Client: What is the target, and where on it does the binder sit? These are the two sequences at the outset.
Target: MESWRDVTCPIQRTAMLFADVYIIMILRDLATGQKRFTELQQAGINPRILSQRLKMLTREGVISRTRFVEKPPRVEYALTPKGLALMPILDALKTFGEKYLPLDDNASSSSSS
Starting binder: MSDEDDREVTDEELELLERLSARRRERGEMTQEEADRPKDEAYDAEMRGDPRAFRAVLRELAR

Folding the sequences together gives this model.
Amino acid sequence: MESWRDVTCPIQRTAMLFADVYIIMILRDLATGQKRFTELQQAGINPRILSQRLKMLTREGVISRTRFVEKPPRVEYALTPKGLALMPILDALKTFGEKYLPLDDNASSSSSS
Amino acid sequence: MSDEDDREVTDEELELLERLSARRRERGEMTQEEADRPKDEAYDAEMRGDPRAFRAVLRELAR
């Protein structure tokens, strides 16, 4: 993956960081609090892809990984302040989806969760 | 310890982890959180580039 560091357009830099549906799903799920890997996996993301995306998000300072001293140890992921700054983008994606990409007539759930 | 334990985790080992974790969960001897804890630990080891720790969890689950 090419680095955003050589790209002059700030929208393009953000898109390179924020790149795919799996990133969006991870950030959406972390918006409600810290999660373990297996909790994030419940969204149906292939665990190899999930690991790769979590590594990238951690490297870029968007999420943090905390290993709690317990028996057995517990590891959780959470949004950093940089990650929280992406939430208005998620809100805009949600608004567009609700207005322009509606579910079929028998939709039973909100897209917000 | 074996040089095999230092090699990068393979796709087959990830698949085995998933199968063994599902078997552990299906036994019904513990909560889902307790059943998932070894899998969380294994993926943490993978995240930090520690294939030895990953394989230690895999061996424990295989018992």
């Amino acid at each position: 993956m090419e680095s955003w560091r050589d790209v002059t357009c700030p929208i393009q830099r953000t898109a390179m960081l924020f790149a795919d549906v799996y990133i969006i799903m991870i950030l959406r799920d972390l918006a409600t609090g810290q999660k373990r890997f297996t909790e994030l996996q419940q969204a149906g993301i292939n665990p190899r892809i999930l690991s790769q995306r979590l590594k990238m998000l951690t490297r870029e300072g968007v999420i943090s990984r905390t290993r709690f001293v317990e028996k057995p140890p517990r590891v959780e992921y959470a949004l950093t302040p940089k990650g929280l700054a992406l939430m208005p983008i998620l809100d805009a994606l949600k608004t567009f989806g609700e207005k322009y990409l509606p579910l079929d007539d028998n939709a039973s759930s909100s897209s917000s969760s | 310890m074996s040089d095999e334990d230092d090699r990068e985790v393979t796709d087959e080992e990830l698949e085995l982890l998933e199968r063994l974790s599902a078997r552990r969960r299906e036994r019904g001897e513990m909560t889902q959180e307790e059943a998932d804890r070894p899998k969380d630990e294994a993926y943490d080891a993978e995240m930090r580039g520690d294939p030895r720790a990953f394989r230690a969890v895999l061996r424990e689950l295989a018992r």

Consultant: The target is a transcriptional regulator of the HxlR family from Sulfobacillus; proteins of this family bind DNA through a winged-helix fold. Both the structures and the binding outcomes discussed here are computed, and none has been measured in a laboratory. The modelled site combines helix residues from F37 to T58, strand residues R65, R67, R74, V75 and Y77, and loop residues R36, K71 and P72. It is rich in positive charge, with greasy patches around F37, P47, L54, V75 and Y77. The binder, a 63-residue minibinder, meets it with two helices, several of whose acidic side chains face the target's arginines and lysines.

Client: Round 1 makes the substitution M47->F, in the binder's second helix. How does it fare?

Consultant: It is predicted to be advantageous, so F47 enters the parent sequence. M47 packs against the target's S51, L54, K55 and Y77. F47 keeps L54 and K55 and reaches T58 and R65, though it gives up S51 and Y77, and the binder's E33 loses its packing on R36. A broad aromatic ring probably suits this mixed, partly greasy surface better than a slim, flexible chain.

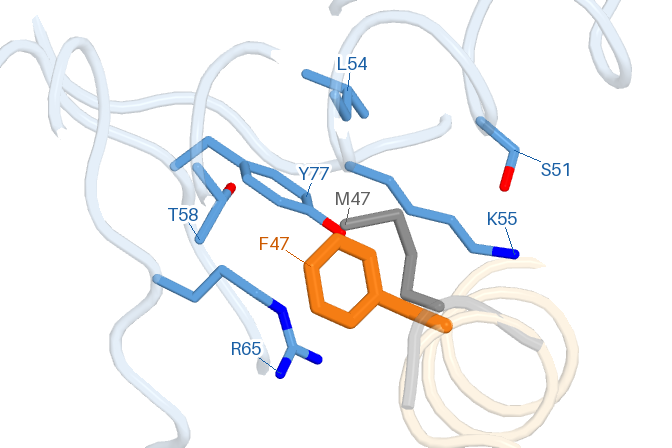
M47->F, with the old side chain in gray, the new one in orange and the target's S51, L54, K55, T58, R65 and Y77 in blue. Here and below, any dashes link polar atoms that lie close in one sampled model; the description keeps to bonds found in a majority of the models.

Client: Round 2 tries T10->S, in the loop before the first helix. What is its effect?

Consultant: The substitution is predicted to be harmless, ranking level with the parent sequence, which keeps T10. The threonine has no lasting contact with the target, and the serine only grazes R48. Swapping one small hydroxyl side chain for another presumably changes little here.

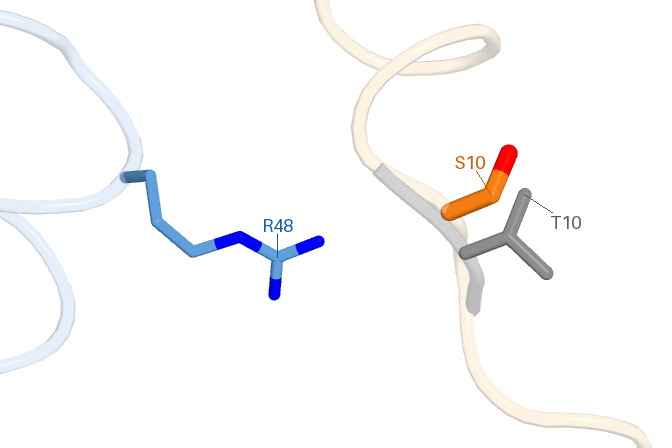
T10->S beside the target's R48.

Client: Round 3 is D40->T, in the second helix. Does the model accept it?

Consultant: No, it is predicted to be severely damaging, and D40 stays. That aspartate forms a salt bridge with the target's R36, hydrogen-bonds to T38 and to the backbone of F37 and T38, and packs on R36 and T38. With T40, the model cannot place the binder reliably, so there are no new contacts to read. Threonine has no charge to offer R36, which is a likely part of the loss.

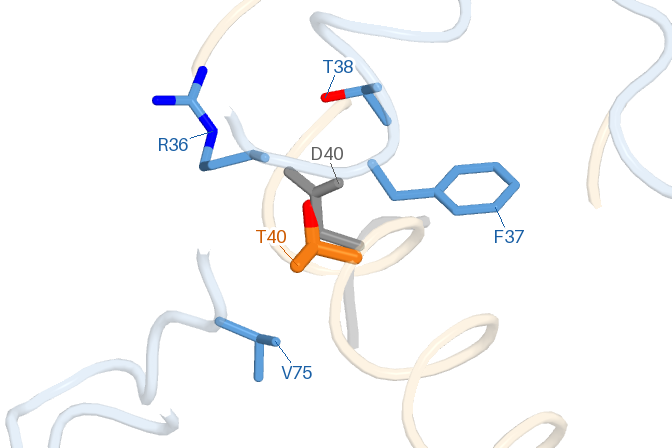
D40->T, laid onto the earlier design's pose, near the target's R36, F37, T38 and V75.

Client: Round 4 takes E18->R, in the first helix. Where does that rank?

Consultant: Far lower than the parent sequence, which therefore keeps E18. The glutamate hydrogen-bonds to the target's Q41 and packs on P47; the arginine holds no lasting contact. Elsewhere, K39 loses its hydrogen bond to Q41 and F47 its packing on T58. Placing a positive charge in a neighbourhood that includes the target's R48 is a plausible cause.

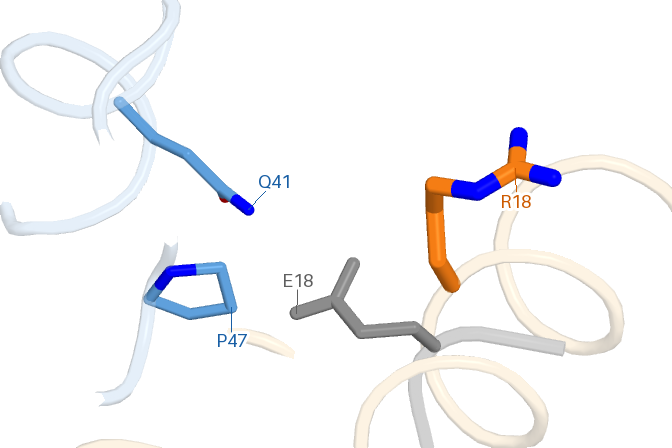
E18->R near the target's Q41 and P47.

Client: Round 5 changes K39->M, in the second helix. What does the model say?

Consultant: The predicted effect is strongly negative, and K39 remains. The lysine packs on the target's T38 and hydrogen-bonds to Q41. M39 cannot form that hydrogen bond and only brushes T38. The binder's D36 gains a salt bridge with R36, but this evidently doesn't make up the difference. The polar end of the lysine seems to matter.

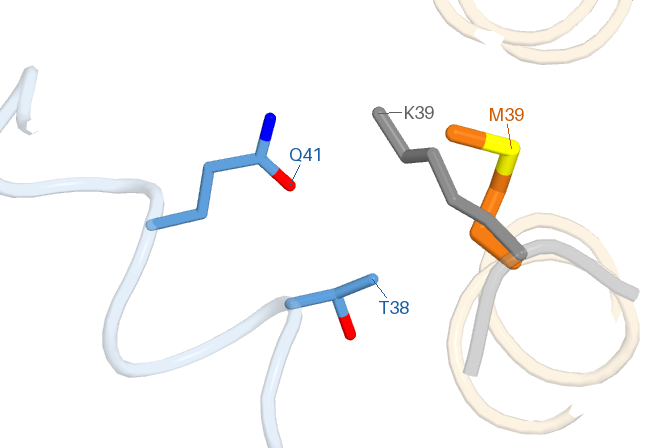
K39->M near the target's T38 and Q41.

Client: Round 6 is E46->D, also in the second helix. Is the shorter acid accepted?

Consultant: It is less likely to bind, by the model, so E46 is retained. Both acids hydrogen-bond to the target's S51, but only the glutamate also has a salt bridge with K55. The aspartate, one carbon shorter, probably falls short of that lysine.

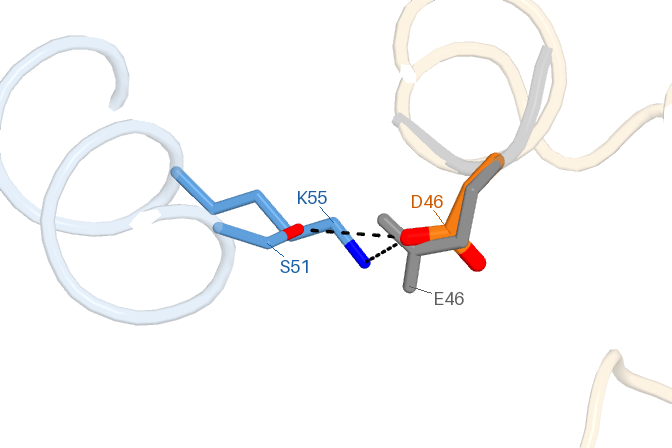
E46->D near the target's S51 and K55.

Client: Round 7 swaps D44->K, in the same helix. How does that come out?

Consultant: It is predicted to be very harmful, and D44 stays. The aspartate makes salt bridges with the target's R65 and R67 and packs on V75. The model finds no dependable placement for the lysine variant. A positive side chain would be expected to repel those two arginines.

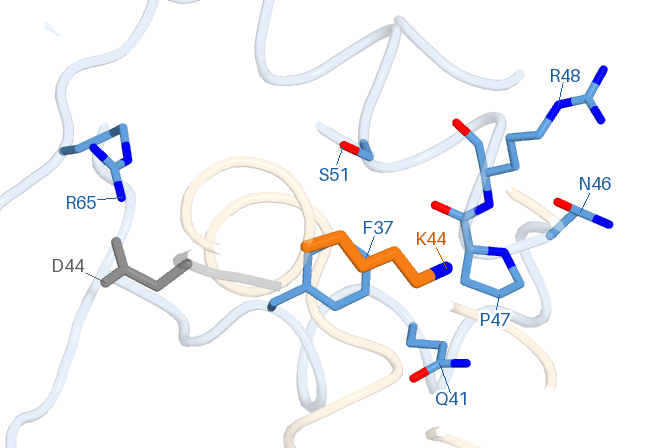
D44->K, laid onto the earlier design's pose, near the target's F37, Q41, N46, P47, R48, S51 and R65.

Client: Round 8 combines L16->R, in the first helix, with E46->Y and F47->M in the second. What happens?

Consultant: The trio ranks lower than the parent sequence, which is unchanged. Neither L16 nor R16 has a lasting contact with the target. Y46 packs on S51 but lacks the glutamate's hydrogen bond to S51 and salt bridge with K55. M47 regains S51 and keeps L54 and K55, yet loses T58 and R65. The three changes came together, so the blame cannot be divided among them.

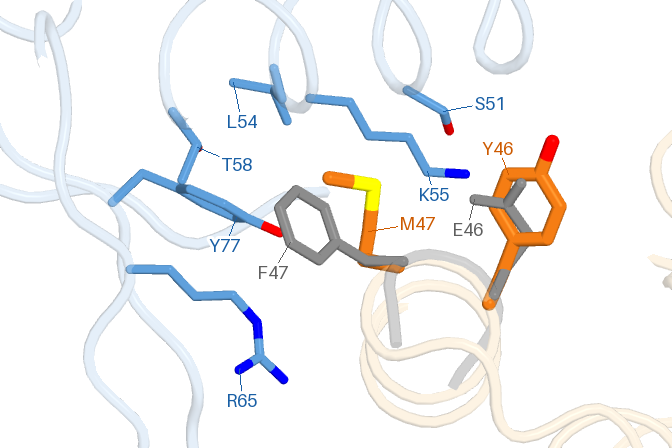
F47->M and E46->Y near the target's S51, L54, K55, T58, R65 and Y77.

Client: Round 9 is R37->F, in the second helix. Is it tolerated?

Consultant: It is predicted to be highly damaging, so R37 remains. The arginine packs on the target's P72, while the phenylalanine packs on both P72 and P73. Against that gain, the binder's D40 loses its hydrogen bond to the backbone of F37. That loss may contribute, but the contacts alone don't fully explain so large a drop.

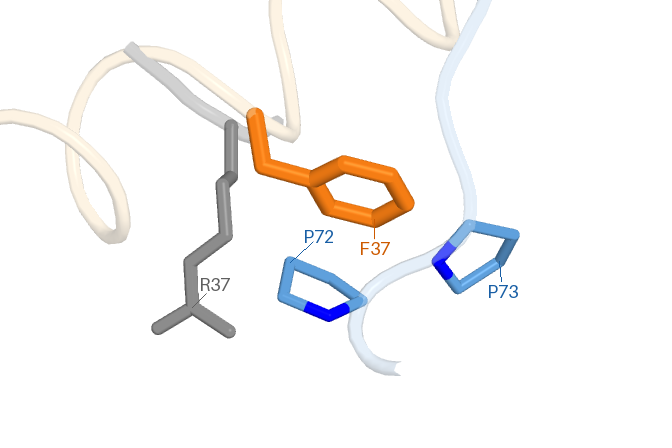
R37->F near the target's P72 and P73.

Client: Round 10 brings D36->E, D44->A and F47->H together, all in the second helix. And the outcome?

Consultant: This set is far less likely to bind, by the model, and none of it is kept. In the parent sequence D36 packs on the target's T38, D44 pairs with R65 and R67 and packs on V75, and F47 covers L54, K55, T58 and R65. The variant has no trustworthy placement. Losing the negative charge at D44 is a likely contributor, but the combination doesn't isolate it.

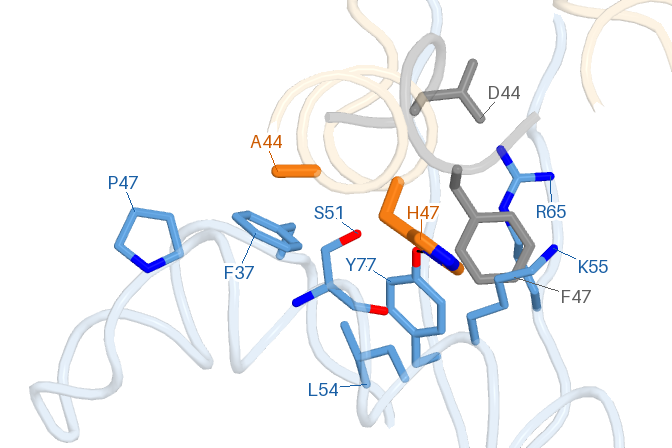
F47->H and D44->A near the target's F37, P47, S51, L54, K55, R65 and Y77.

Client: Round 11 joins D11->Q and E18->D, in the first helix, with D36->N in the second. How do these do?

Consultant: Together they are predicted to be harmful, though less drastically than the previous set, and the parent sequence stands. Q11 still packs on the target's R48 but gives up the salt bridge, as expected of an uncharged side chain. D18 keeps the hydrogen bond to Q41 and loses the packing on P47. N36 packs on T38 just as D36 does. Which change costs most is not resolved.

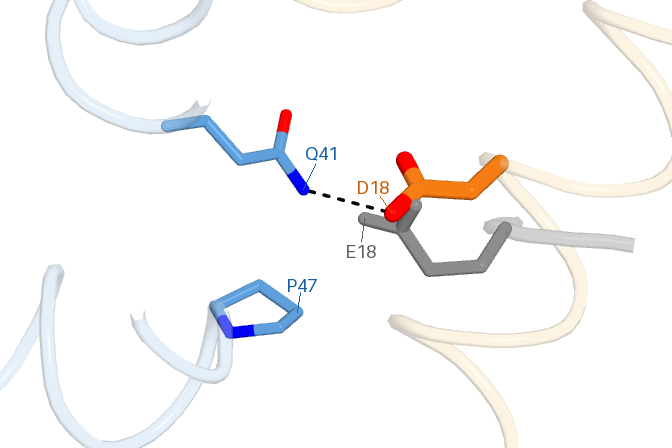
E18->D near the target's Q41 and P47.

Client: Round 12 returns to the second helix with D44->Q. What is predicted?

Consultant: A large negative effect, so D44 stays. Again the model gives no reliable placement, and the salt bridges with the target's R65 and R67 have no counterpart to compare. Glutamine is polar and close in size but uncharged, which suggests that the negative charge itself is needed here.

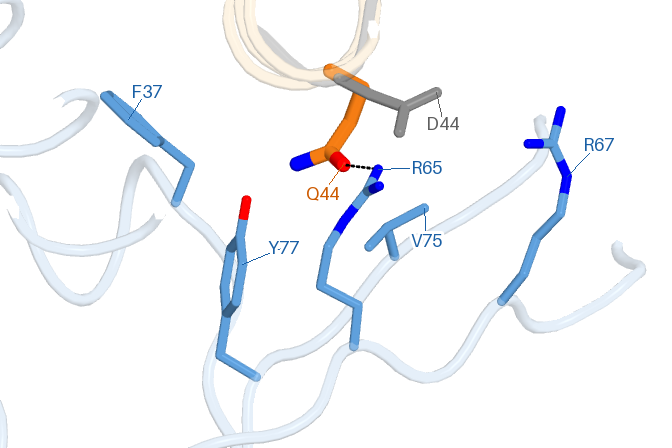
D44->Q near the target's F37, R65, R67, V75 and Y77.

Client: Round 13 makes E46->L, in the second helix. Where does it land?

Consultant: It is predicted to be helpful, and L46 joins F47 in the parent sequence. The leucine packs on the target's S51 in place of the glutamate's hydrogen bond to S51 and salt bridge with K55. The backbone of the binder's V9 gains a hydrogen bond to R48, while D11 and E18 lose their packing on R48 and P47. The contacts don't clearly account for the gain; a greasy side chain may simply suit this spot better than a charged one.

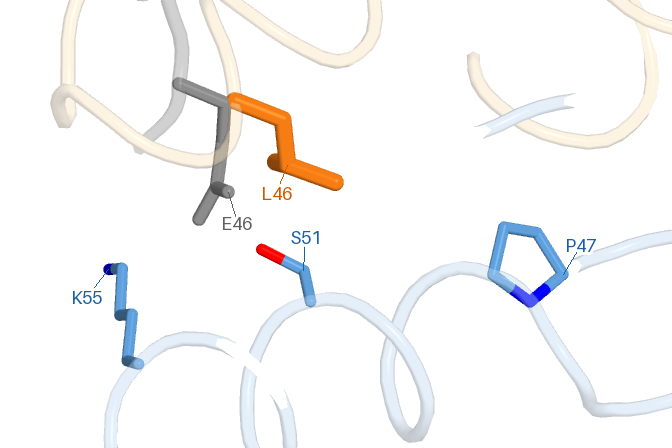
E46->L near the target's P47, S51 and K55.

Client: Round 14 tries T10->S in the loop with L14->I and S21->G in the first helix. What is the verdict?

Consultant: The predicted effect is positive, and all three enter the parent sequence. L14 packs on the target's R48, whereas I14 packs on both P47 and R48. S10 touches R48 as lightly as T10 does, and position 21 has no lasting contact before or after. The extra nonpolar packing at position 14 may help, but the three changes aren't separated.

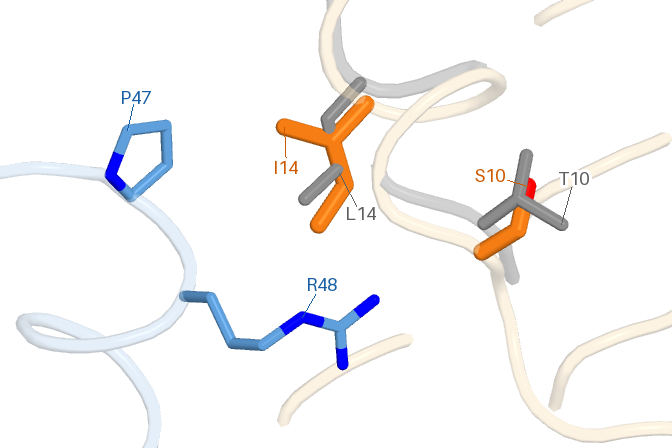
L14->I and T10->S near the target's P47 and R48.

Client: Round 15 is R37->D, in the second helix. Does it hold up?

Consultant: It ranks far lower, and R37 is kept. D37 still packs on the target's P72 and adds a salt bridge with R36. Meanwhile, E33 loses its packing on R36 and K39 its hydrogen bond to Q41. The new charge pair apparently doesn't repay those losses.

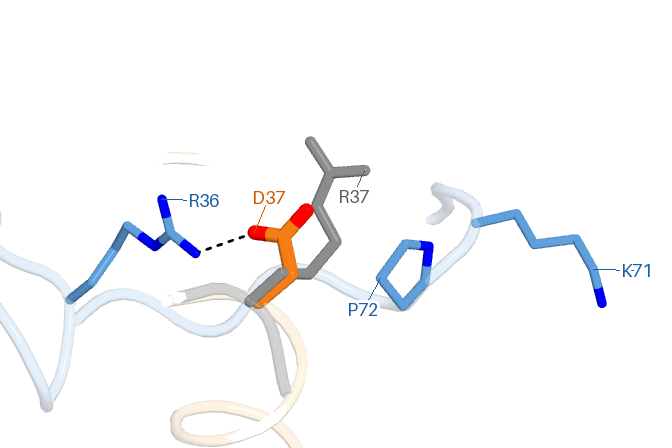
R37->D near the target's R36, K71 and P72.

Client: Round 16 changes E15->R, in the first helix. Any effect?

Consultant: It is predicted to be tolerated, with essentially no change in rank, so E15 stays. Neither side chain has a lasting contact with the target, which fits the flat result even though the charge is reversed.

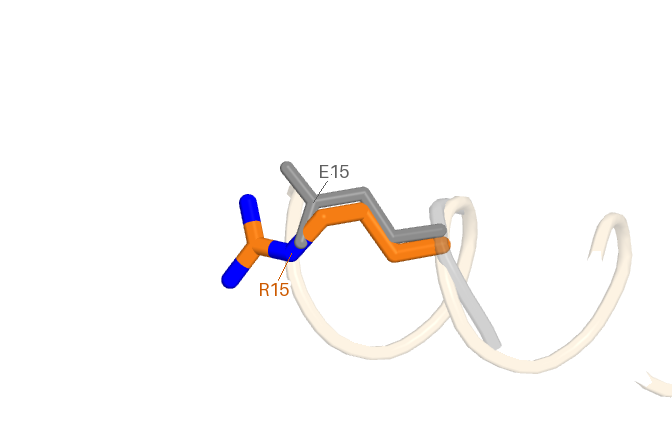
E15->R, with no target residue close enough to be drawn.

Client: Round 17 makes a similar charge swap, E4->R, in the loop near the start of the chain. What does it do?

Consultant: Nothing appreciable, by the model: it ranks level with the parent sequence, which keeps E4. Both side chains lack lasting target contacts, so the charge probably has little to act on.

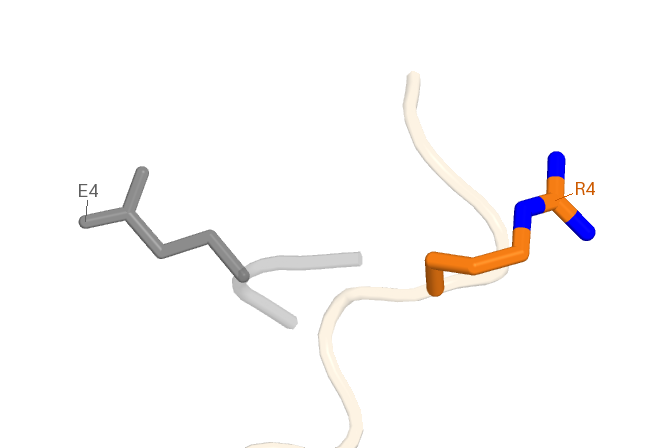
E4->R, with the old binder laid onto the new pose and no target residue close enough to be drawn.

Client: Round 18 trims L46->A, in the second helix. How is that judged?

Consultant: It is predicted to be damaging, and L46 remains. The leucine packs on the target's S51; the alanine makes only slight contact with K55, and the neighbouring F47 loses its packing on Y77. Alanine is probably too small to fill the space.

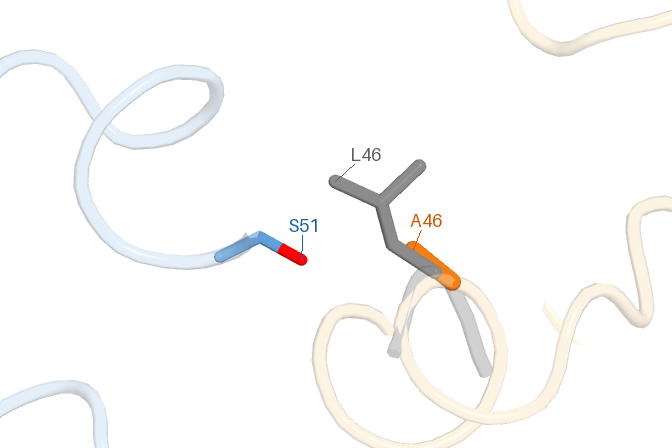
L46->A near the target's S51.

Client: Which design stands at the end?

Consultant: The best is the parent sequence carrying M47->F, E46->L, T10->S, L14->I and S21->G. It is predicted to be far better than the starting design, with a confidently modelled interface.
Final binder: MSDEDDREVSDEEIELLERLGARRRERGEMTQEEADRPKDEAYDALFRGDPRAFRAVLRELAR

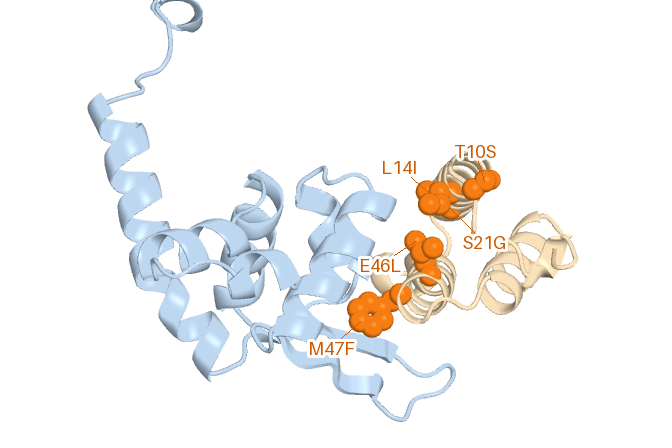
The whole final complex, with the target in pale blue, the binder in pale orange and the side chains that differ from the start as orange spheres.

Client: What, then, does this target want from a binder?

Consultant: The predictions favor a second helix that sets negative charge against the target's arginines. D44 faces R65 and R67, and neither lysine nor glutamine replaces it. D40 faces R36 and also hydrogen-bonds around F37 and T38, a role threonine does not fill. K39 should keep a polar end for Q41, and R37 is best left alone, since both phenylalanine and aspartate rank far lower there.

Between these charges, the surface favors nonpolar bulk. Position 47 suits phenylalanine over methionine. Position 46 favors leucine: glutamate ranks below it, aspartate below glutamate, and alanine below leucine. Tyrosine was tried there only in company, so it remains unsettled.

On the first helix, E18 should stay acidic and long enough to reach both Q41 and P47; arginine is strongly disfavored, while the case against aspartate is tangled with other changes. An acid at D11 facing the target's R48, and isoleucine at 14, look sensible but were never tested alone. What to avoid is positive charge at 18 or 44, and lost charge or bulk at contact positions. E4 and E15, which lie away from the target, leave more freedom.